The target was a YdhR family protein from Nocardioides.

Target sequence: MHLRIVTFRTDLPAPAYEEHAMQVAPLFREWPGLDAKLWLADAGRGRFGGVYLFGSRADADASRETALFREMASNPHLAELEISEYDVLAGPTAVTAPHASPARPGGPHPLARIAGVT

Starting binder sequence: SKKKKERKKELKKKFLEKRKKYPGYPLDHFLGFFSPGFTDKEVLEFYEEHPDLVSPEAIEYARKVVNS

Everything said here about structures and binding came from computed predictions, not from measurements.

The first step made two changes to the binder, L27F and L31I, and predicted binding was far weaker. Leu27 had only grazed the target's Leu12, while Leu31 had rested against its Glu71. Afterward, the model could not place the binder reliably. The larger ring or the branch near the backbone may have disturbed their shared loop. The start remained the working design.

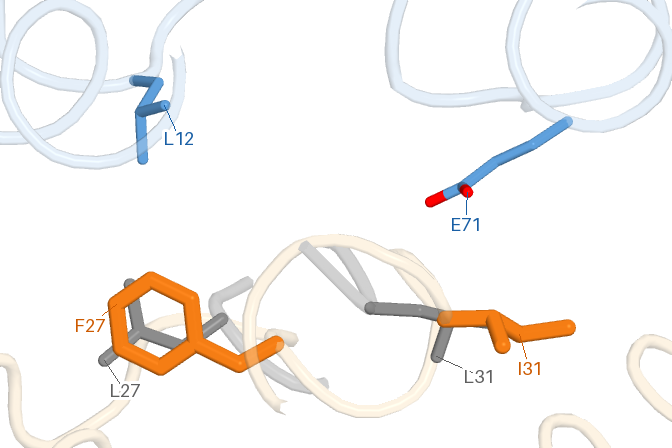
L27F and L31I near the target's Leu12 and Glu71, with old side chains gray, new ones orange and target residues blue. These views use one predicted model apiece and draw its polar contacts as dashes; the text goes by what most predictions agree on, which may be fewer bonds.

Step two paired P26A with F30L, and the modelled interface deteriorated sharply. Pro26 had lain against the target's Asp11 and His77, and Phe30 against its Leu12, His20, His77 and Leu78. No dependable pose remained. Losing proline's rigidity or the broad aromatic face could have been responsible, and both changes were dropped.

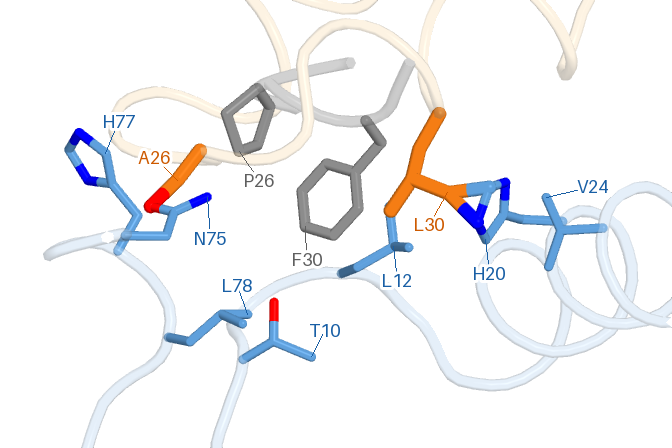
P26A and F30L with target residues including Leu12, His20, His77 and Leu78.

Next came H29I with H50N, a pair predicted to be severely damaging. His29 had hydrogen-bonded through the backbone to the target's Asn75 and leaned on Pro76 and His77, whereas His50 had no lasting contact. That made position 29 the likelier culprit, though the variant's pose was too uncertain to tell.

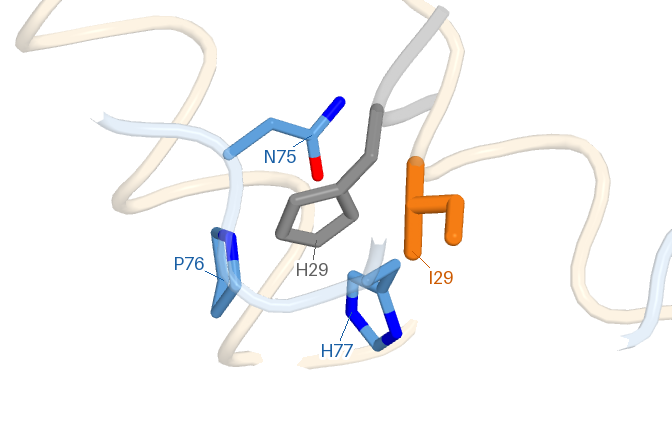
H29I beside the target's Asn75, Pro76 and His77.

Step four, F30Y alone, left the binder much less likely to bind, by the model. Tyrosine kept the ring that had touched the target's Leu12, His20, His77 and Leu78, adding only a hydroxyl. Yet this sequence gave no trustworthy pose, a result the old contacts did not explain.

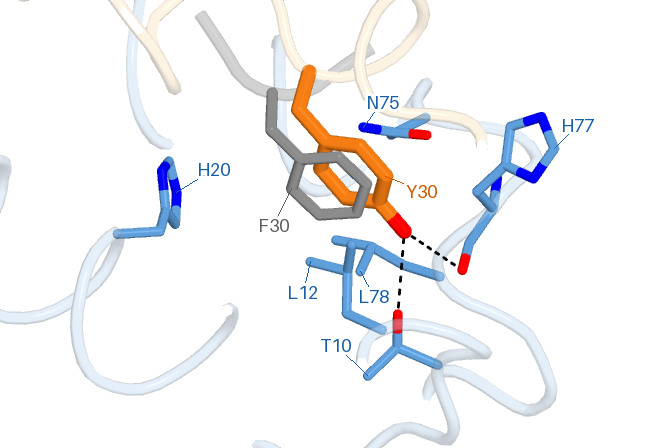
F30Y among the target's Thr10, Leu12, His20, His77 and Leu78.

With F30V, predicted binding was also much weaker, and the binder's placement was unclear. Valine is hydrophobic but short, and probably could not span the distance from the target's Leu12 and His20 to its His77 and Leu78.

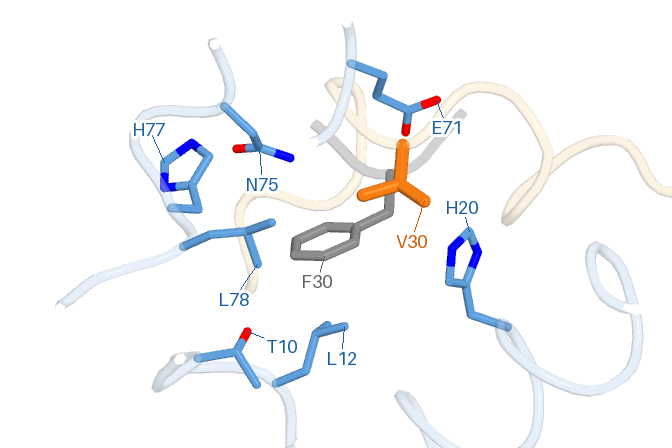
F30V with the target's Leu12, His20, His77 and Leu78.

Step six put histidine there, F30H, and the modelled interface deteriorated badly, with no clear pose. A smaller, more polar ring may have been a poor partner for the two target leucines. Phe30 stayed.

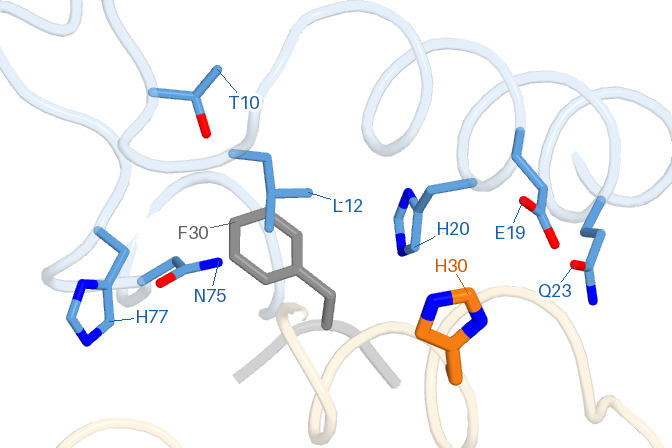
F30H, overlaid on the earlier pose, near the target's Leu12, His20 and His77.

Step seven, Y22M, was predicted to be highly damaging. The binder's Tyr22 had covered Pro15 and Ala16 on a target helix and hydrogen-bonded to Glu19. Methionine has neither a flat ring nor a hydroxyl, which may be why no convincing complex emerged.

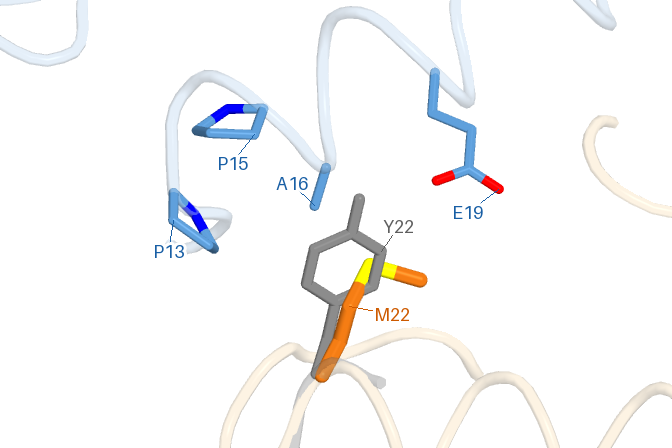
Y22M, overlaid on the earlier pose, by the target's Pro15, Ala16 and Glu19.

Step eight was K18L, in the binder's first helix, and predicted binding was stronger. Lys18 had formed a salt bridge with the target's Glu19, which leucine merely brushed. The binder's Gly32 also lost its backbone hydrogen bond to the target's Gln23. So the contacts did not explain the gain. Perhaps leucine steadied the helix while the binder's Lys21 still paired with Glu19. This became the working design.

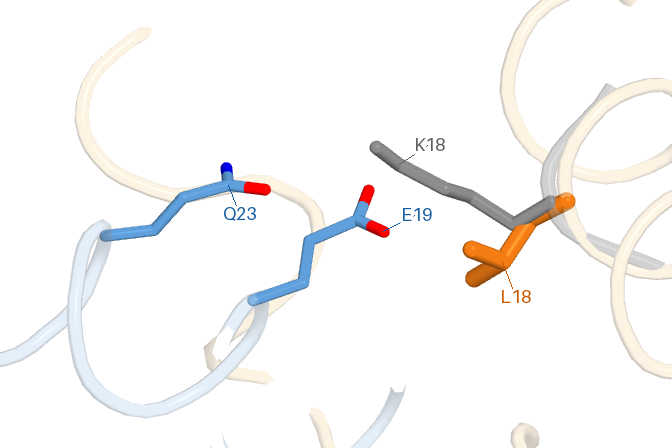
K18L near the target's Glu19 and Gln23.

On that background, S35T made the modelled interface deteriorate greatly. The binder's Ser35 had made a backbone hydrogen bond with the target's Gln23, but threonine held no consistent contact. Its extra methyl may have shifted the loop out of position, and serine was retained.

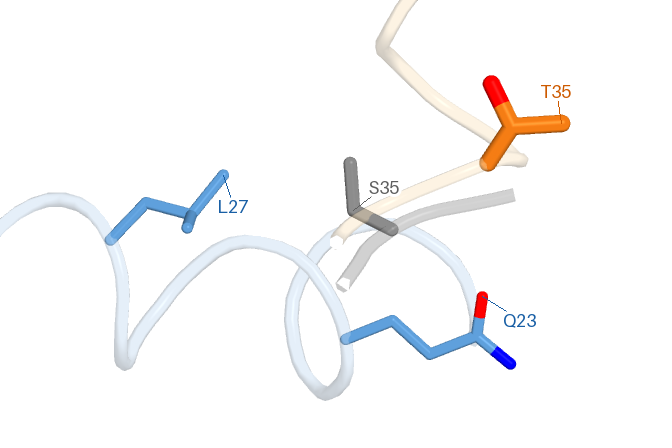
S35T beside the target's Gln23 and Leu27.

Step ten combined P26E and F30Q, and the binder was far less likely to bind, by the model. No reliable pose survived. Glutamate could have brought negative charge close to the target's Asp11, while glutamine removed the ring beside its Leu12 and Leu78. Either might have done the harm.

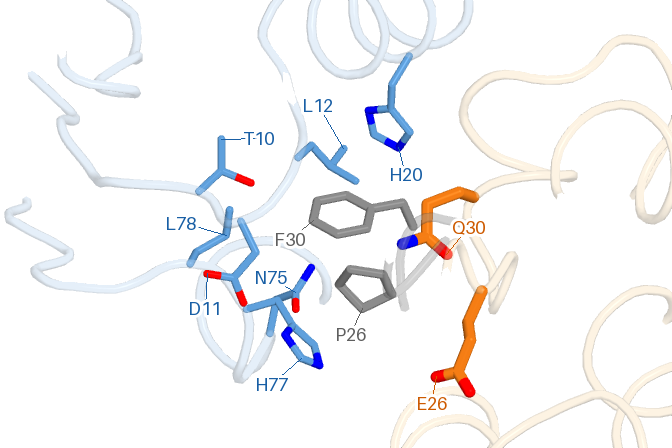
P26E and F30Q, overlaid on the earlier pose, with the target's Asp11, Leu12, His77 and Leu78.

Then came H29L with F34Y, and predicted binding was much weaker. His29 had met the target loop from Asn75 to His77, whereas Phe34 had only skimmed the target's Gln23. With two changes and an unresolved pose, the blame could not be assigned.

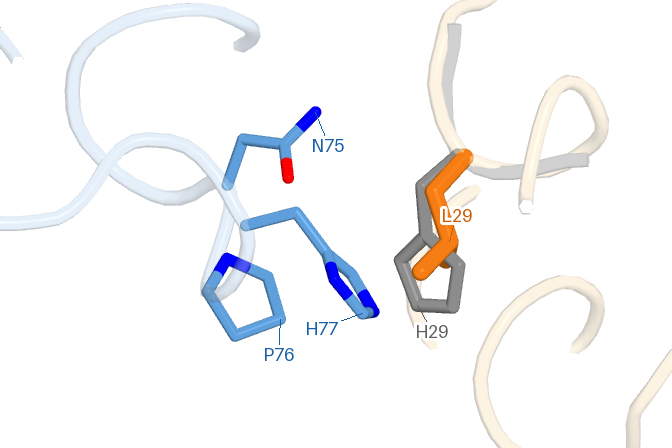
H29L next to the target's Asn75, Pro76 and His77.

Step twelve, H29A by itself, was predicted to be very damaging. Here the contacts could be compared. Alanine kept the backbone hydrogen bond to the target's Asn75 and still touched His77, but lost Pro76. That suggested the histidine ring itself mattered, since the backbone bond had not been enough.

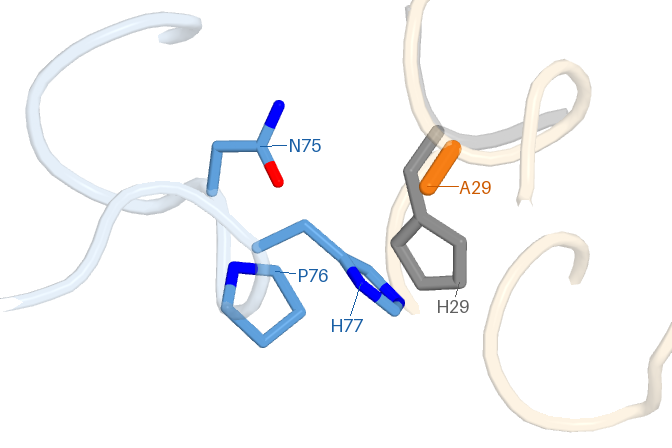
H29A with the target's Asn75, Pro76 and His77.

With Y22R, the modelled interface deteriorated steeply and the pose became uncertain. Arginine could in principle have paired with the target's Glu19. But like methionine, it lacked the aromatic ring that had covered Pro15 and Ala16, a plausible common cause.

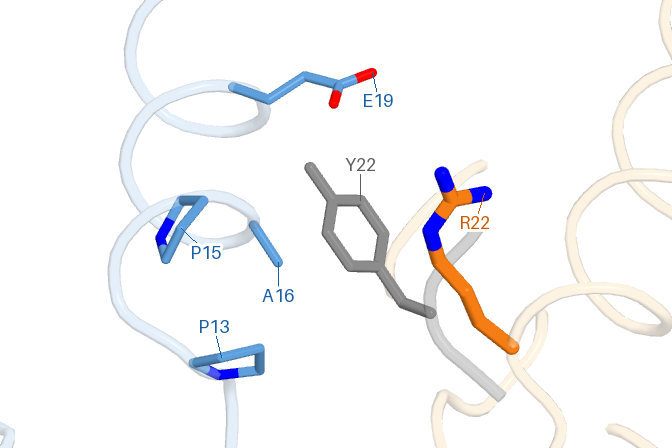
Y22R, overlaid on the earlier pose, near the target's Pro15, Ala16 and Glu19.

Step fourteen joined Y25F to L31Y, and predicted binding was far weaker. Tyr25 had rested on the target's Leu12 and Pro13, and Leu31 by then only lightly touched its His20 and Glu71. The binder could no longer be positioned with confidence. Extra bulk at 31 might have crowded the loop, but the missing hydroxyl at 25 could not be ruled out.

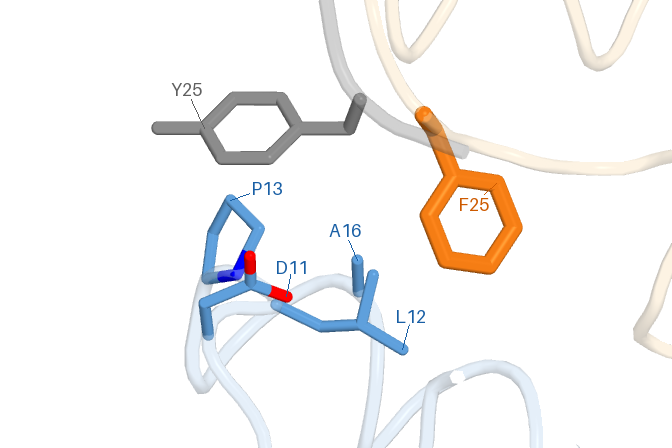
Y25F by the target's Asp11, Leu12, Pro13 and Ala16.

P26L and Y61L together made binding much less likely, by the model, and left no credible pose. Pro26 had sat against the target's Asp11 and His77. Tyr61, in the binder's third helix, had hydrogen-bonded to the backbone of the target's Glu71 and packed against Glu71, Ser74, Asn75 and Pro76. Leucine could supply neither proline's constraint nor tyrosine's hydroxyl, so either change was suspect.

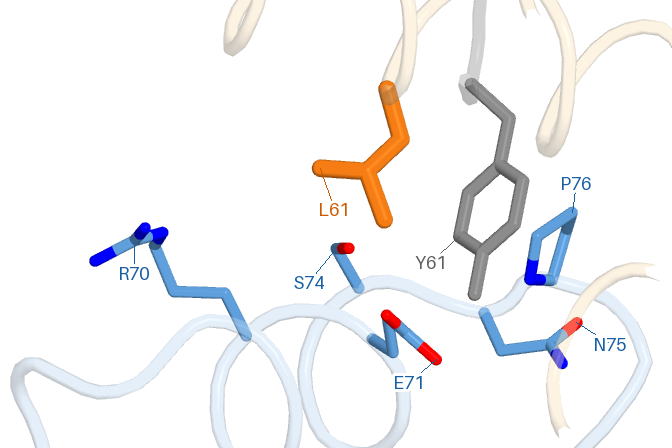
Y61L, overlaid on the earlier pose, with the target's Glu71, Ser74, Asn75 and Pro76.

Step sixteen combined F30Y with D40N, and the modelled interface improved. Tyr30 preserved phenylalanine's packing and added hydrogen bonds to the target's Thr10, Asp11 and the backbone of His77. In the binder's second helix, Asp40 had placed a negative charge near the target's Glu71, and neutral Asn40 hydrogen-bonded to it instead. The binder's His29 also gained a hydrogen bond to the target's His77.

Now recall that F30Y alone had weakened predicted binding in step four. This time both Leu18 and Asn40 were present, so tyrosine's value apparently depended on its context. Relief of charge repulsion may have helped, but D40N was never tried alone. Both changes entered the working design.

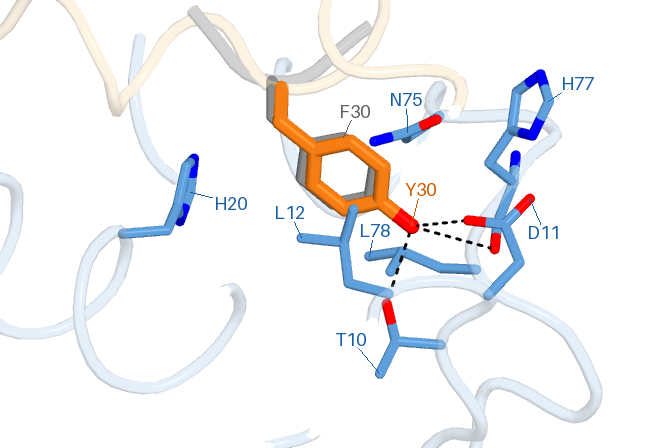
F30Y among the target's Thr10, Asp11, Leu12, His20, His77 and Leu78.

Step seventeen brought K21H and P26Y, which were predicted to be heavily damaging. Mostly neutral histidine would be unlikely to keep Lys21's salt bridge to the target's Glu19, and tyrosine put a bulky ring where proline had met its Asp11 and His77. No firm pose was available to distinguish these effects, and neither change was kept.

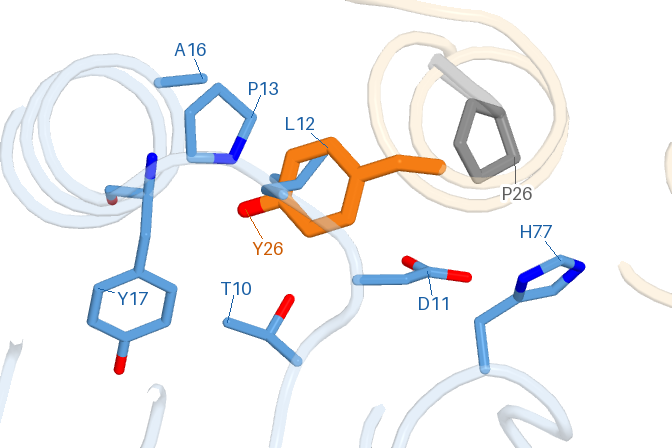
P26Y, overlaid on the earlier pose, near the target's Asp11, Leu12 and His77.

In step eighteen, Y61E, predicted binding was very much weaker, and the placement was unreliable. Glutamate lacked the ring that had lain on the target's Ser74, Asn75 and Pro76, and could not donate tyrosine's hydrogen bond to the Glu71 backbone. Its negative charge near Glu71 may have added to the cost.

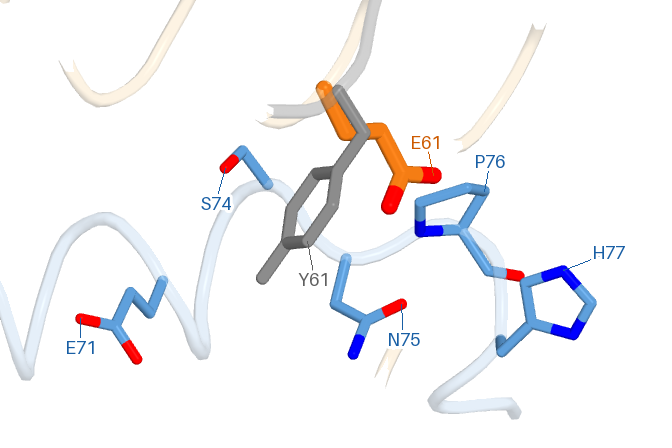
Y61E, overlaid on the earlier pose, beside the target's Glu71, Ser74, Asn75 and Pro76.

The best design overall was therefore the one from step sixteen, carrying K18L, F30Y and D40N. Its predicted binding was stronger than the start's, and the model was confident of its interface.

Final binder sequence: SKKKKERKKELKKKFLELRKKYPGYPLDHYLGFFSPGFTNKEVLEFYEEHPDLVSPEAIEYARKVVNS

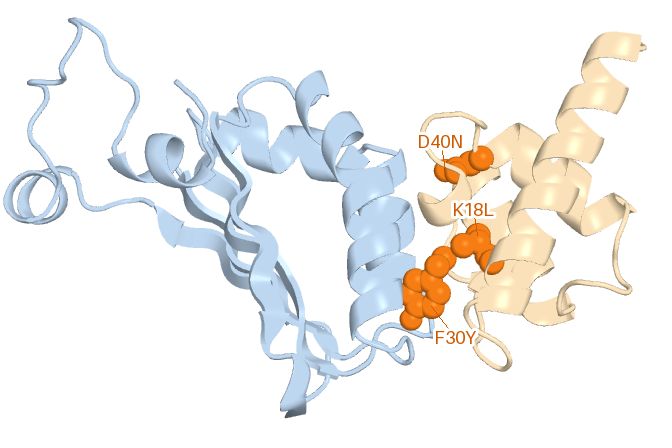
The final complex, with the target pale blue, the binder pale orange and the changed side chains as orange spheres.

So what did this target want? The predictions favored a binder loop rich in rings. Position 30 called for a large aromatic against the target's Leu12, His20, His77 and Leu78, with tyrosine favored only alongside Leu18 and Asn40. The binder's Tyr22 suited the target's Pro15, Ala16 and Glu19, and His29 suited its Pro76 and His77. Outside that loop, Tyr61 supplied a ring for target residues 74 to 76 and a hydrogen bond to the Glu71 backbone.

The model also favored serine at binder position 35, by the target's Gln23, leucine over lysine at 18 and, less certainly, neutral asparagine at 40. The binder's Lys21, Tyr25, Pro26 and Leu31 seemed worth keeping, though they were only changed in pairs. Its Phe33, lying across the target's Leu12, Ala16, Glu19 and His20, was never varied. The predictions argued against shrinking or removing the rings at 22, 29, 30 and 61, against branching at 35, and probably against negative charge near the target's Glu71.